User: The target is stalk-specific protein B from Dictyostelium discoideum.

Target sequence: SFPYQCGPYSCQFGQVCRIDNGVSNCIPINDCHEVSLSTKVVGTWVDGSRGNKRFTQYDITITNNLNTNIKQIYIATDYTLRLRDHSNNSIWNVNLLPNGILTLPSYQPSINAHASFTFGLIIEGTQPANLNVLSVSF

Starting nanobody, numbered sequentially: EVQLLESGGGEVQPGGSLRLSCAASGFTLSRYLMSWYRQAPGKQREWVSEIFPNGNTNYAESVKGRFTISRDNAKNTLYLQMSSLRAEDTAVYYCAKPGYEVDEYGDTHWGQGTLVTVKP

This is the structural model for those sequences.
């Protein structure tokens, strides 16, 4: 939720908490070029055992555009994250916190310079979930 | 081209075991939620088990503890190990892959199925 604490600052809606070696700054989301998110449809189907609902499997790729490692990233979700069965089984290779924020799983402590990290999810329907970077630390 | 080829079905006595295989081609099996379904004569197709890309599994309550889904990524093959088989497990078993949303064919891909008969 907003405002979101970013060191001594409070980031507002439309801002990202950018933490450069412990130095915090709230920047407009359109100025955050350090990291990018992309979404790809992997597959879709209609499930007769779940009331003939349509589900779509997506890959979400986090790309580090920096010459240094990303140490931490937080990604906001909202009501559009319609996880199948409202279940943590429907999202994997990422840590979904109780408040609906995504972060790197414990076995992935960082994203190396110019590397990517992909996680997956299954949601009801064919509309991608809204995912927005809240914070990036490097 | 996506192909799914089930095998390993046959006749078995109650309490027996079978291992079903689903050889996949045209896609990388480990990237998809892969499932087994079954259809008994005169009944609708029912979900049996699924394996997620991260290796987590789920089972229908009726088979939990008796069936194990697994995969061999090097062989691009999905398996269903069935044990403690009962007459009500008699069905044609299908493996299933989510379809693409490219063009109009974003629905499940099914194999042709393999028949499992558990004698009364």
């Amino acid at each position: 939720s907003f405002p979101y604490q970013c060191g001594p600052y409070s980031c507002q809606f439309g801002q990202v908490c950018r933490i450069d070696n412990g130095v915090s700054n709230c920047i407009p989301i359109n100025d955050c070029h350090e990291v990018s998110l992309s979404t790809k449809v992997v597959g879709t189907w209609v499930d007769g055992s779940r009331g003939n609902k349509r589900f779509t499997q997506y890959d979400i790729t986090i790309t580090n555009n920096l010459n240094t490692n990303i140490k931490q990233i937080y990604i906001a979700t909202d009501y559009t994250l319609r996880l199948r069965d409202h279940s943590n089984n429907s999202i994997w290779n990422v840590n979904l916190l109780p408040n609906g924020i995504l972060t790197l799983p414990s076995y992935q402590p960082s994203i190396n310079a110019h590397a990517s990290f992909t996680f997956g999810l299954i949601i009801e329907g064919t509309q991608p979930a809204n995912l927005n970077v809240l914070s990036v630390s490097f | 081209e996506v192909q799914l080829l089930e095998s390993g079905g046959g006749e078995v006595q109650p309490g027996g075991s079978l291992r079903l295989s689903c050889a996949a081609s045209g896609f990388t099996l480990s990237r998809y939620l892969m499932s087994w379904y079954r259809q008994a004569p005169g009944k609708q197709r029912e979900w049996v088990s699924e394996i997620f890309p991260n290796g987590n599994t789920n089972y229908a309550e009726s088979v939990k503890g008796r069936f194990t889904i697994s995969r061999d990524n090097a062989k691009n093959t999905l398996y269903l190990q069935m044990s403690s088989l009962r007459a009500e497990d008699t069905a044609v078993y299908y493996c299933a892959k989510p379809g693409y949303e490219v063009d109009e064919y974003g629905d499940t891909h099914w194999g042709q199925g393999t028949l499992v008969t558990v004698k009364p």

All structures and outcomes here come from a prediction model, and real binding may differ.

What happens with Y32A, P98I, E104P and D107E in the binder?

Expert: Binder Y32 rests on target V42, P98 lies against target G43 and W45, and D107 forms a salt bridge with target R54, while E104 has no steady partner. The mutant comes out far behind in the prediction and is dropped. It has no reliable pose, so no single mutation can be blamed.

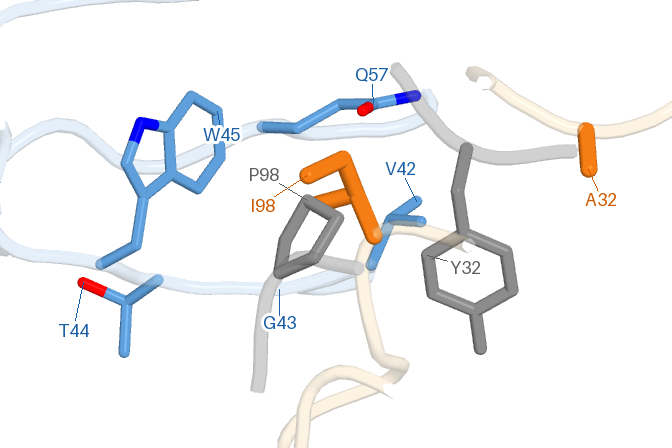
P98I and Y32A near target V42, G43 and W45, with old side chains gray, new ones orange and target residues blue. In every panel, a dashed line is a polar contact in that particular model; the text counts only contacts that most of the models share.

User: What about F52Y?

Expert: Binder F52 sits against target N89, W92 and I122. Predicted binding is about the same, so the starting design stays. The tyrosine hydrogen-bonds to target R84 but leaves W92, and binder E50 nears the like-charged target D85, so gains and losses may cancel.

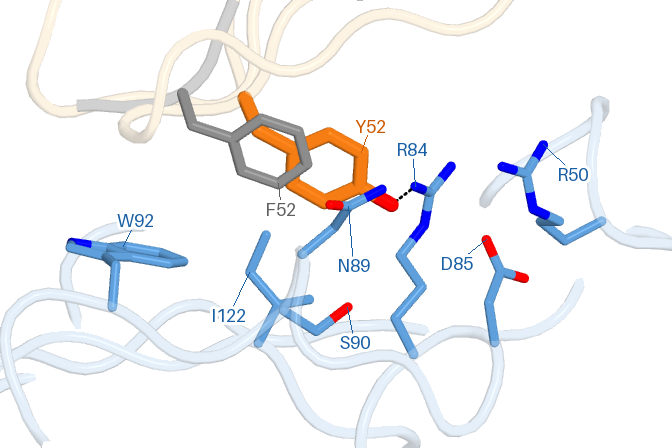
F52Y among target R84, N89, W92 and I122.

User: And N54S, G99S and Y100T together?

Expert: Binder N54 touches target W92, G99 shares a backbone hydrogen bond with target T44, and Y100 grazes target V42. This variant is predicted to bind far more tightly and becomes the best design so far. The new residues keep the same contacts. Elsewhere, binder V102 reaches target V41 and E104 gains a backbone hydrogen bond to target R54, suggesting that CDR3 settles differently.

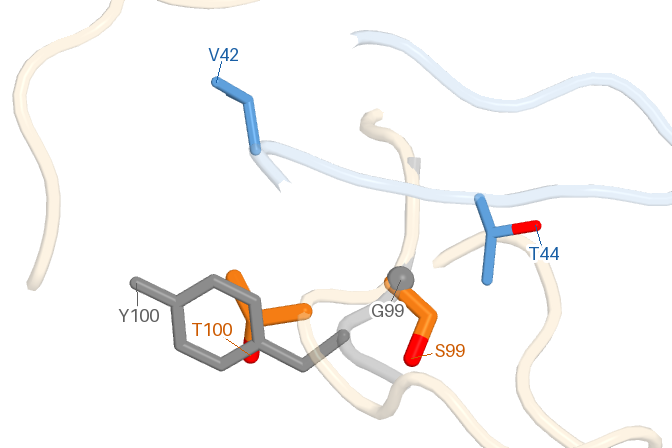
G99S and Y100T beside target V42 and T44.

User: From there, what do F52Y and T100Y do?

Expert: Binder F52 lies on target N89 and I122, and T100 brushes target V42. The pair is computed to be highly unfavorable and is not kept. Y52 hydrogen-bonds to target R84 and Y100 covers target V41 to G43. However, binder S54 leaves target W92 and the recent V102 and E104 contacts vanish, which may outweigh those gains.

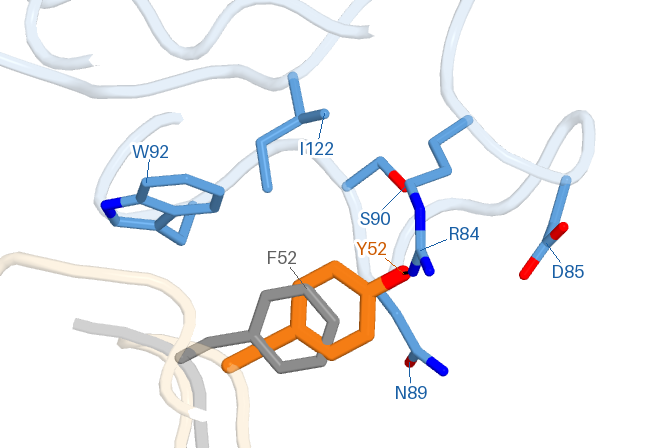
F52Y near target R84, N89, S90 and I122.

User: What if F52Y and T100Y come with S54G and S99G?

Expert: Binder F52 and T100 start as before, with S54 on target W92 and S99 bonded to the backbone of target T44. This comes out slightly ahead in the prediction and is carried forward. Y52 hydrogen-bonds to both target R84 and S90, Y100 rests on target V42 and G43, and the glycines make only faint contact.

The design is now the start plus F52Y and N54G. Since F52Y alone changed little, G54 makes the difference, perhaps by letting CDR2 bend to seat the tyrosine.

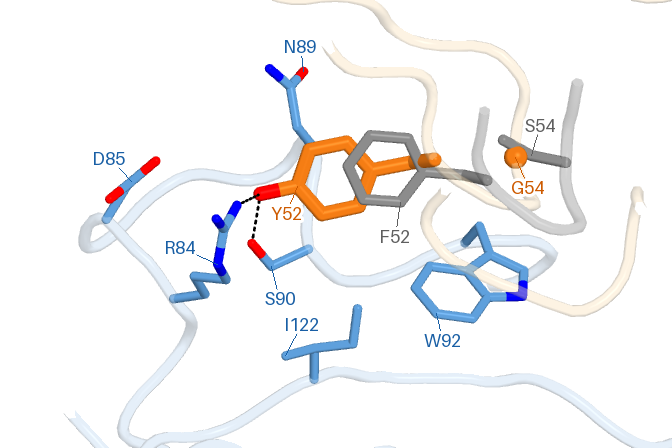
F52Y and S54G by target R84, S90 and W92.

User: How do L33F and N56Y fare?

Expert: Binder L33 touches target I122, and N56 lies against target N89 and hydrogen-bonds to it. The result is expected to be a much weaker binder and is set aside. No dependable pose emerges, so crowding by the larger rings is only a guess.

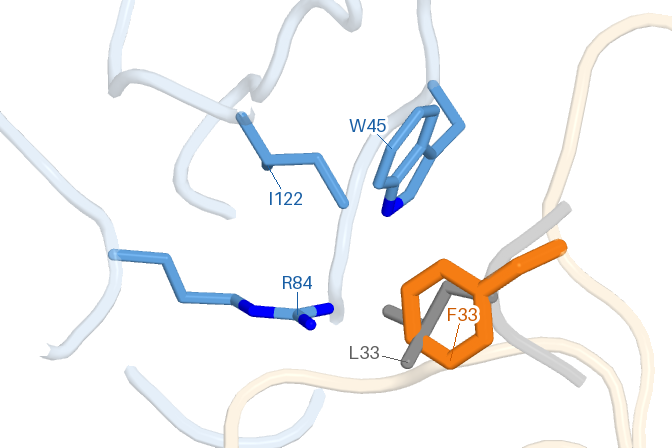
L33F near target W45, R84 and I122.

User: What does P98I do alone?

Expert: Binder P98 leans on target W45. The prediction is essentially unchanged, and proline stays. Isoleucine meets the same tryptophan, which suggests that this contact does not require the proline ring.

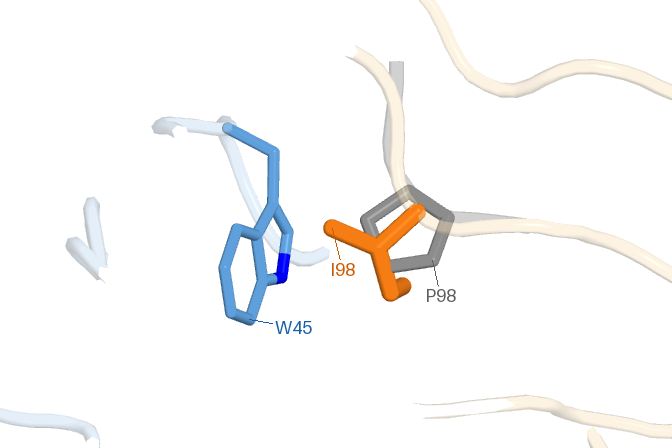
P98I beside target W45.

User: What about R31E, N56Y and N58T?

Expert: Binder R31 has a salt bridge with target D59 and a backbone hydrogen bond to target Q57, while N56 and N58 hydrogen-bond to target N89. The mutant is predicted to bind far more weakly and is discarded. Its placement is uncertain. Glutamate could repel target D59, but replacing both asparagines could matter as much.

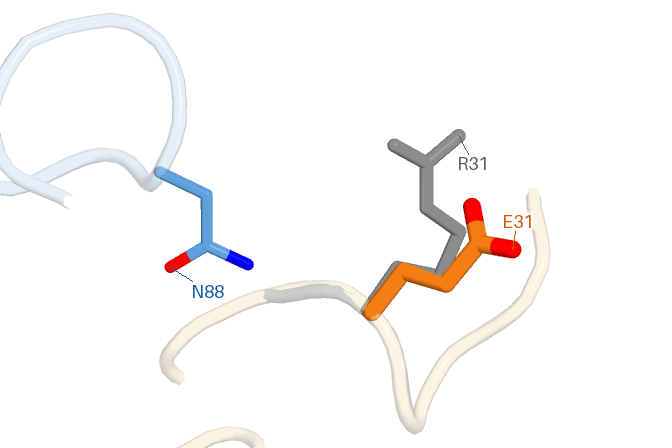
R31E with target N88, the old binder laid onto the new pose.

User: And L33F with Y52F?

Expert: Binder L33 and Y52 both touch target I122, and Y52 also contacts target N89 and hydrogen-bonds to R84 and S90. This step falls far behind in the prediction, leaving the best design so far unchanged. There is no trustworthy pose to inspect. Both variants with L33F have lost their pose, which casts suspicion on it without isolating it.

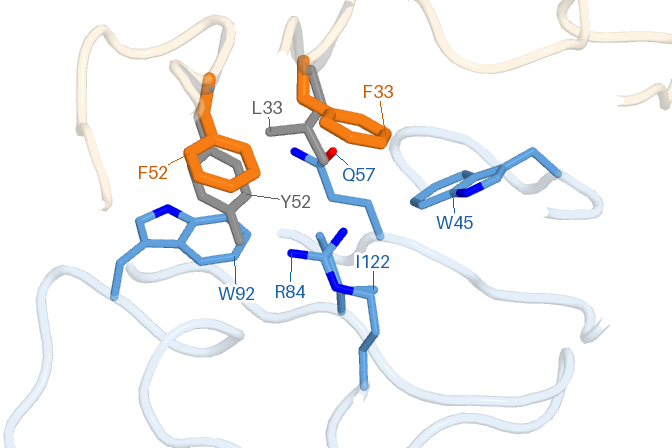
Y52F and L33F near target W45, R84 and I122, the old binder laid onto the new pose.

User: What happens with Y52T?

Expert: Binder Y52 lies across target N89, S90 and I122, with hydrogen bonds to R84 and S90. The mutation is computed to be strongly unfavorable, so tyrosine stays. Threonine touches only target W92. It also has a hydroxyl, but is probably too short to reach the same partners or fill the ring's space.

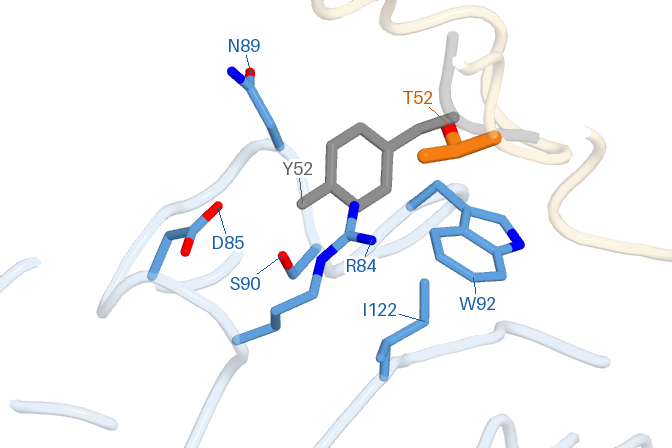
Y52T among target R84, S90, W92 and I122.

User: How about L29I and P98Y?

Expert: Binder L29 has no stable target contact, and P98 rests on target W45. This is expected to be a stronger binder and becomes the best design so far. I29 still has no steady partner, while Y98 lies on target W45. A broader surface against the tryptophan may help, though an internal effect of I29 cannot be excluded.

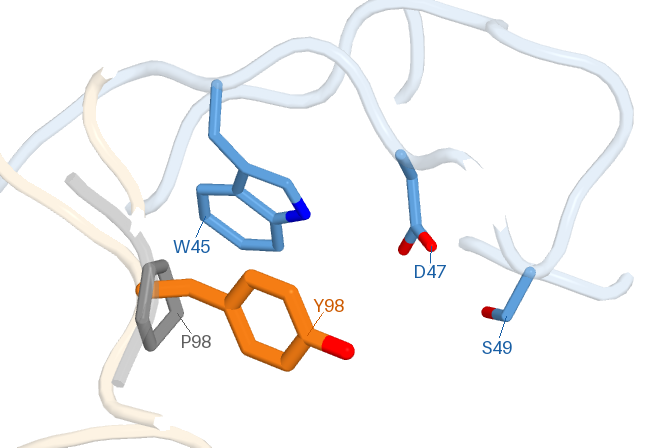
P98Y near target W45, D47 and S49.

User: What do Y32Q, G54M, N56G and E104Y do?

Expert: Binder Y32 touches target V42, G54 skims target W92, N56 lies on target N89, and E104 has no lasting contact. The set comes out far behind in the prediction and is dropped. Q32 keeps its partner, M54 meets target N89 and W92, G56 hardly reaches N89, and Y104 stays free. The pose shifts, parting binder L33 from target I122 and breaking the bond from Y52 to target S90. Bulk at position 54 is one possible cause.

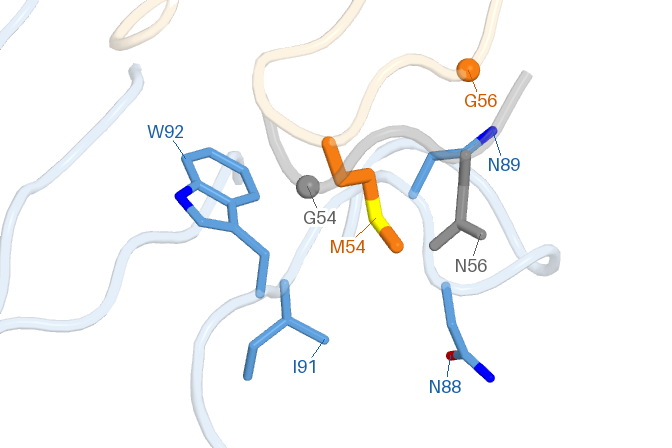
G54M and N56G beside target N89 and W92.

User: And Y52S, N56Q, E101W and D103R?

Expert: Binder Y52 holds the target patch around R84, S90 and I122, and N56 touches target N89. Binder E101 brushes target V42 to T44, and D103 has no steady partner. This variant is predicted to bind much more weakly and is not kept. It cannot be placed with confidence. Losing the ring at 52 is a plausible cause, given Y52T, but the other mutations may contribute.

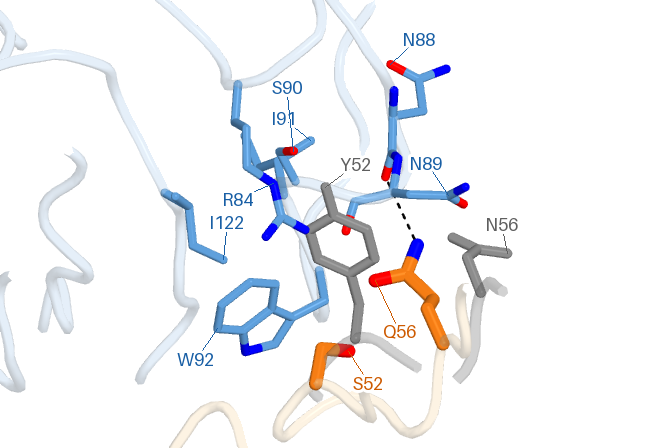
Y52S and N56Q near target R84, N89, S90 and I122.

User: What about G54N with Y98I?

Expert: Binder G54 lightly touches target W92, and Y98 sits on target W45. The pair is computed to be very unfavorable, and neither is retained. I98 still meets target W45, while N54 contacts target W92 and hydrogen-bonds to the backbone of N89. Yet the bonds from binder Y52 to target S90 and from binder N58 to target N89 disappear. Asparagine may disturb the loop, although losing the ring at 98 could also matter.

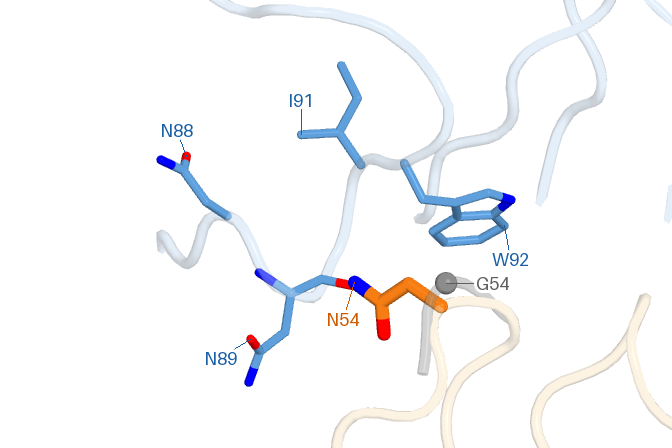
G54N beside target N89 and W92.

User: What does Y52F do by itself?

Expert: Binder Y52 hydrogen-bonds to target R84 and S90 and lies against N89, S90 and I122. The mutant is expected to be a weaker binder, so Y52 remains. Phenylalanine keeps the packing but loses both bonds, suggesting that the hydroxyl matters here. In the starting design, where tyrosine gave no predicted advantage, it lacked the bond to target S90.

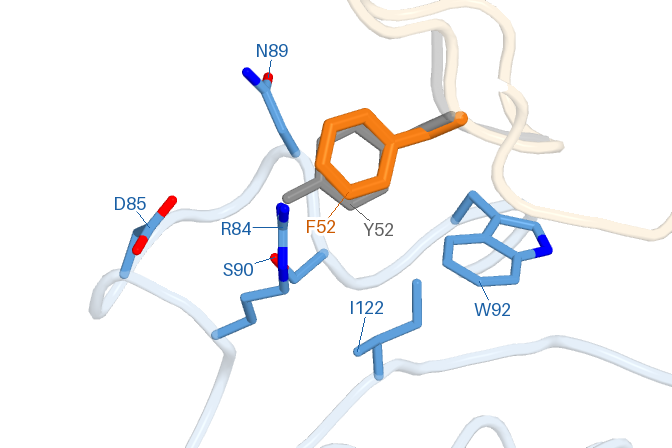
Y52F among target R84, N89, S90 and I122.

User: And Y98M?

Expert: Binder Y98 rests against target W45. Methionine comes out slightly ahead in the prediction and is kept. It touches the same tryptophan, while binder N56 replaces N58 in hydrogen-bonding to target N89. A flexible, nonpolar chain may fit the ring a little better, but the contacts do not clearly explain the gain.

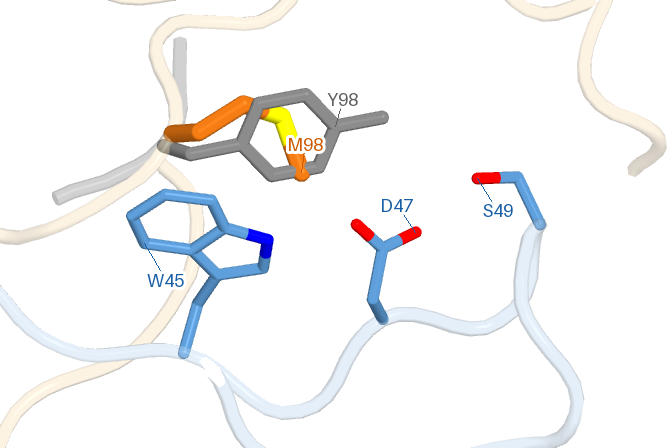
Y98M near target W45, D47 and S49.

User: Which design is best overall, and what does this target want from a binder?

Expert: The best carries L29I, F52Y, N54G and P98M. It has a confidently modelled interface and is predicted to bind far more tightly than the start.

Its sequence: EVQLLESGGGEVQPGGSLRLSCAASGFTISRYLMSWYRQAPGKQREWVSEIYPGGNTNYAESVKGRFTISRDNAKNTLYLQMSSLRAEDTAVYYCAKMGYEVDEYGDTHWGQGTLVTVKP

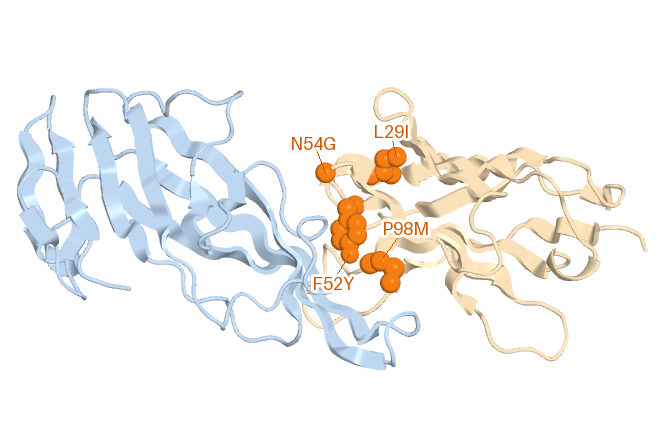
The whole final complex, with the target pale blue, the binder pale orange and side chains that differ from the start as orange spheres.

The predictions favor tyrosine at binder position 52, with its ring on target N89, S90 and I122 and hydrogen bonds to R84 and S90, together with glycine at 54. At binder position 98 they favor a side chain that can lie against target W45, with methionine narrowly ahead of tyrosine.

Around these, nonpolar contacts join binder L33 to target W45 and I122, Y32 to target V42, and P53 to target W92, while framework W47 rests on target S49. Polar links run from binder E50 to target R50 and R84, from N56 to target N89, and through a backbone hydrogen bond from R31 to target Q57. None of these supporting positions is tested alone.

The predictions argue against losing the ring or the hydroxyl at binder position 52. With less certainty, because the mutations come in groups, they also disfavor aromatic rings at 33 or 56, an acid at 31, and methionine or asparagine in place of G54.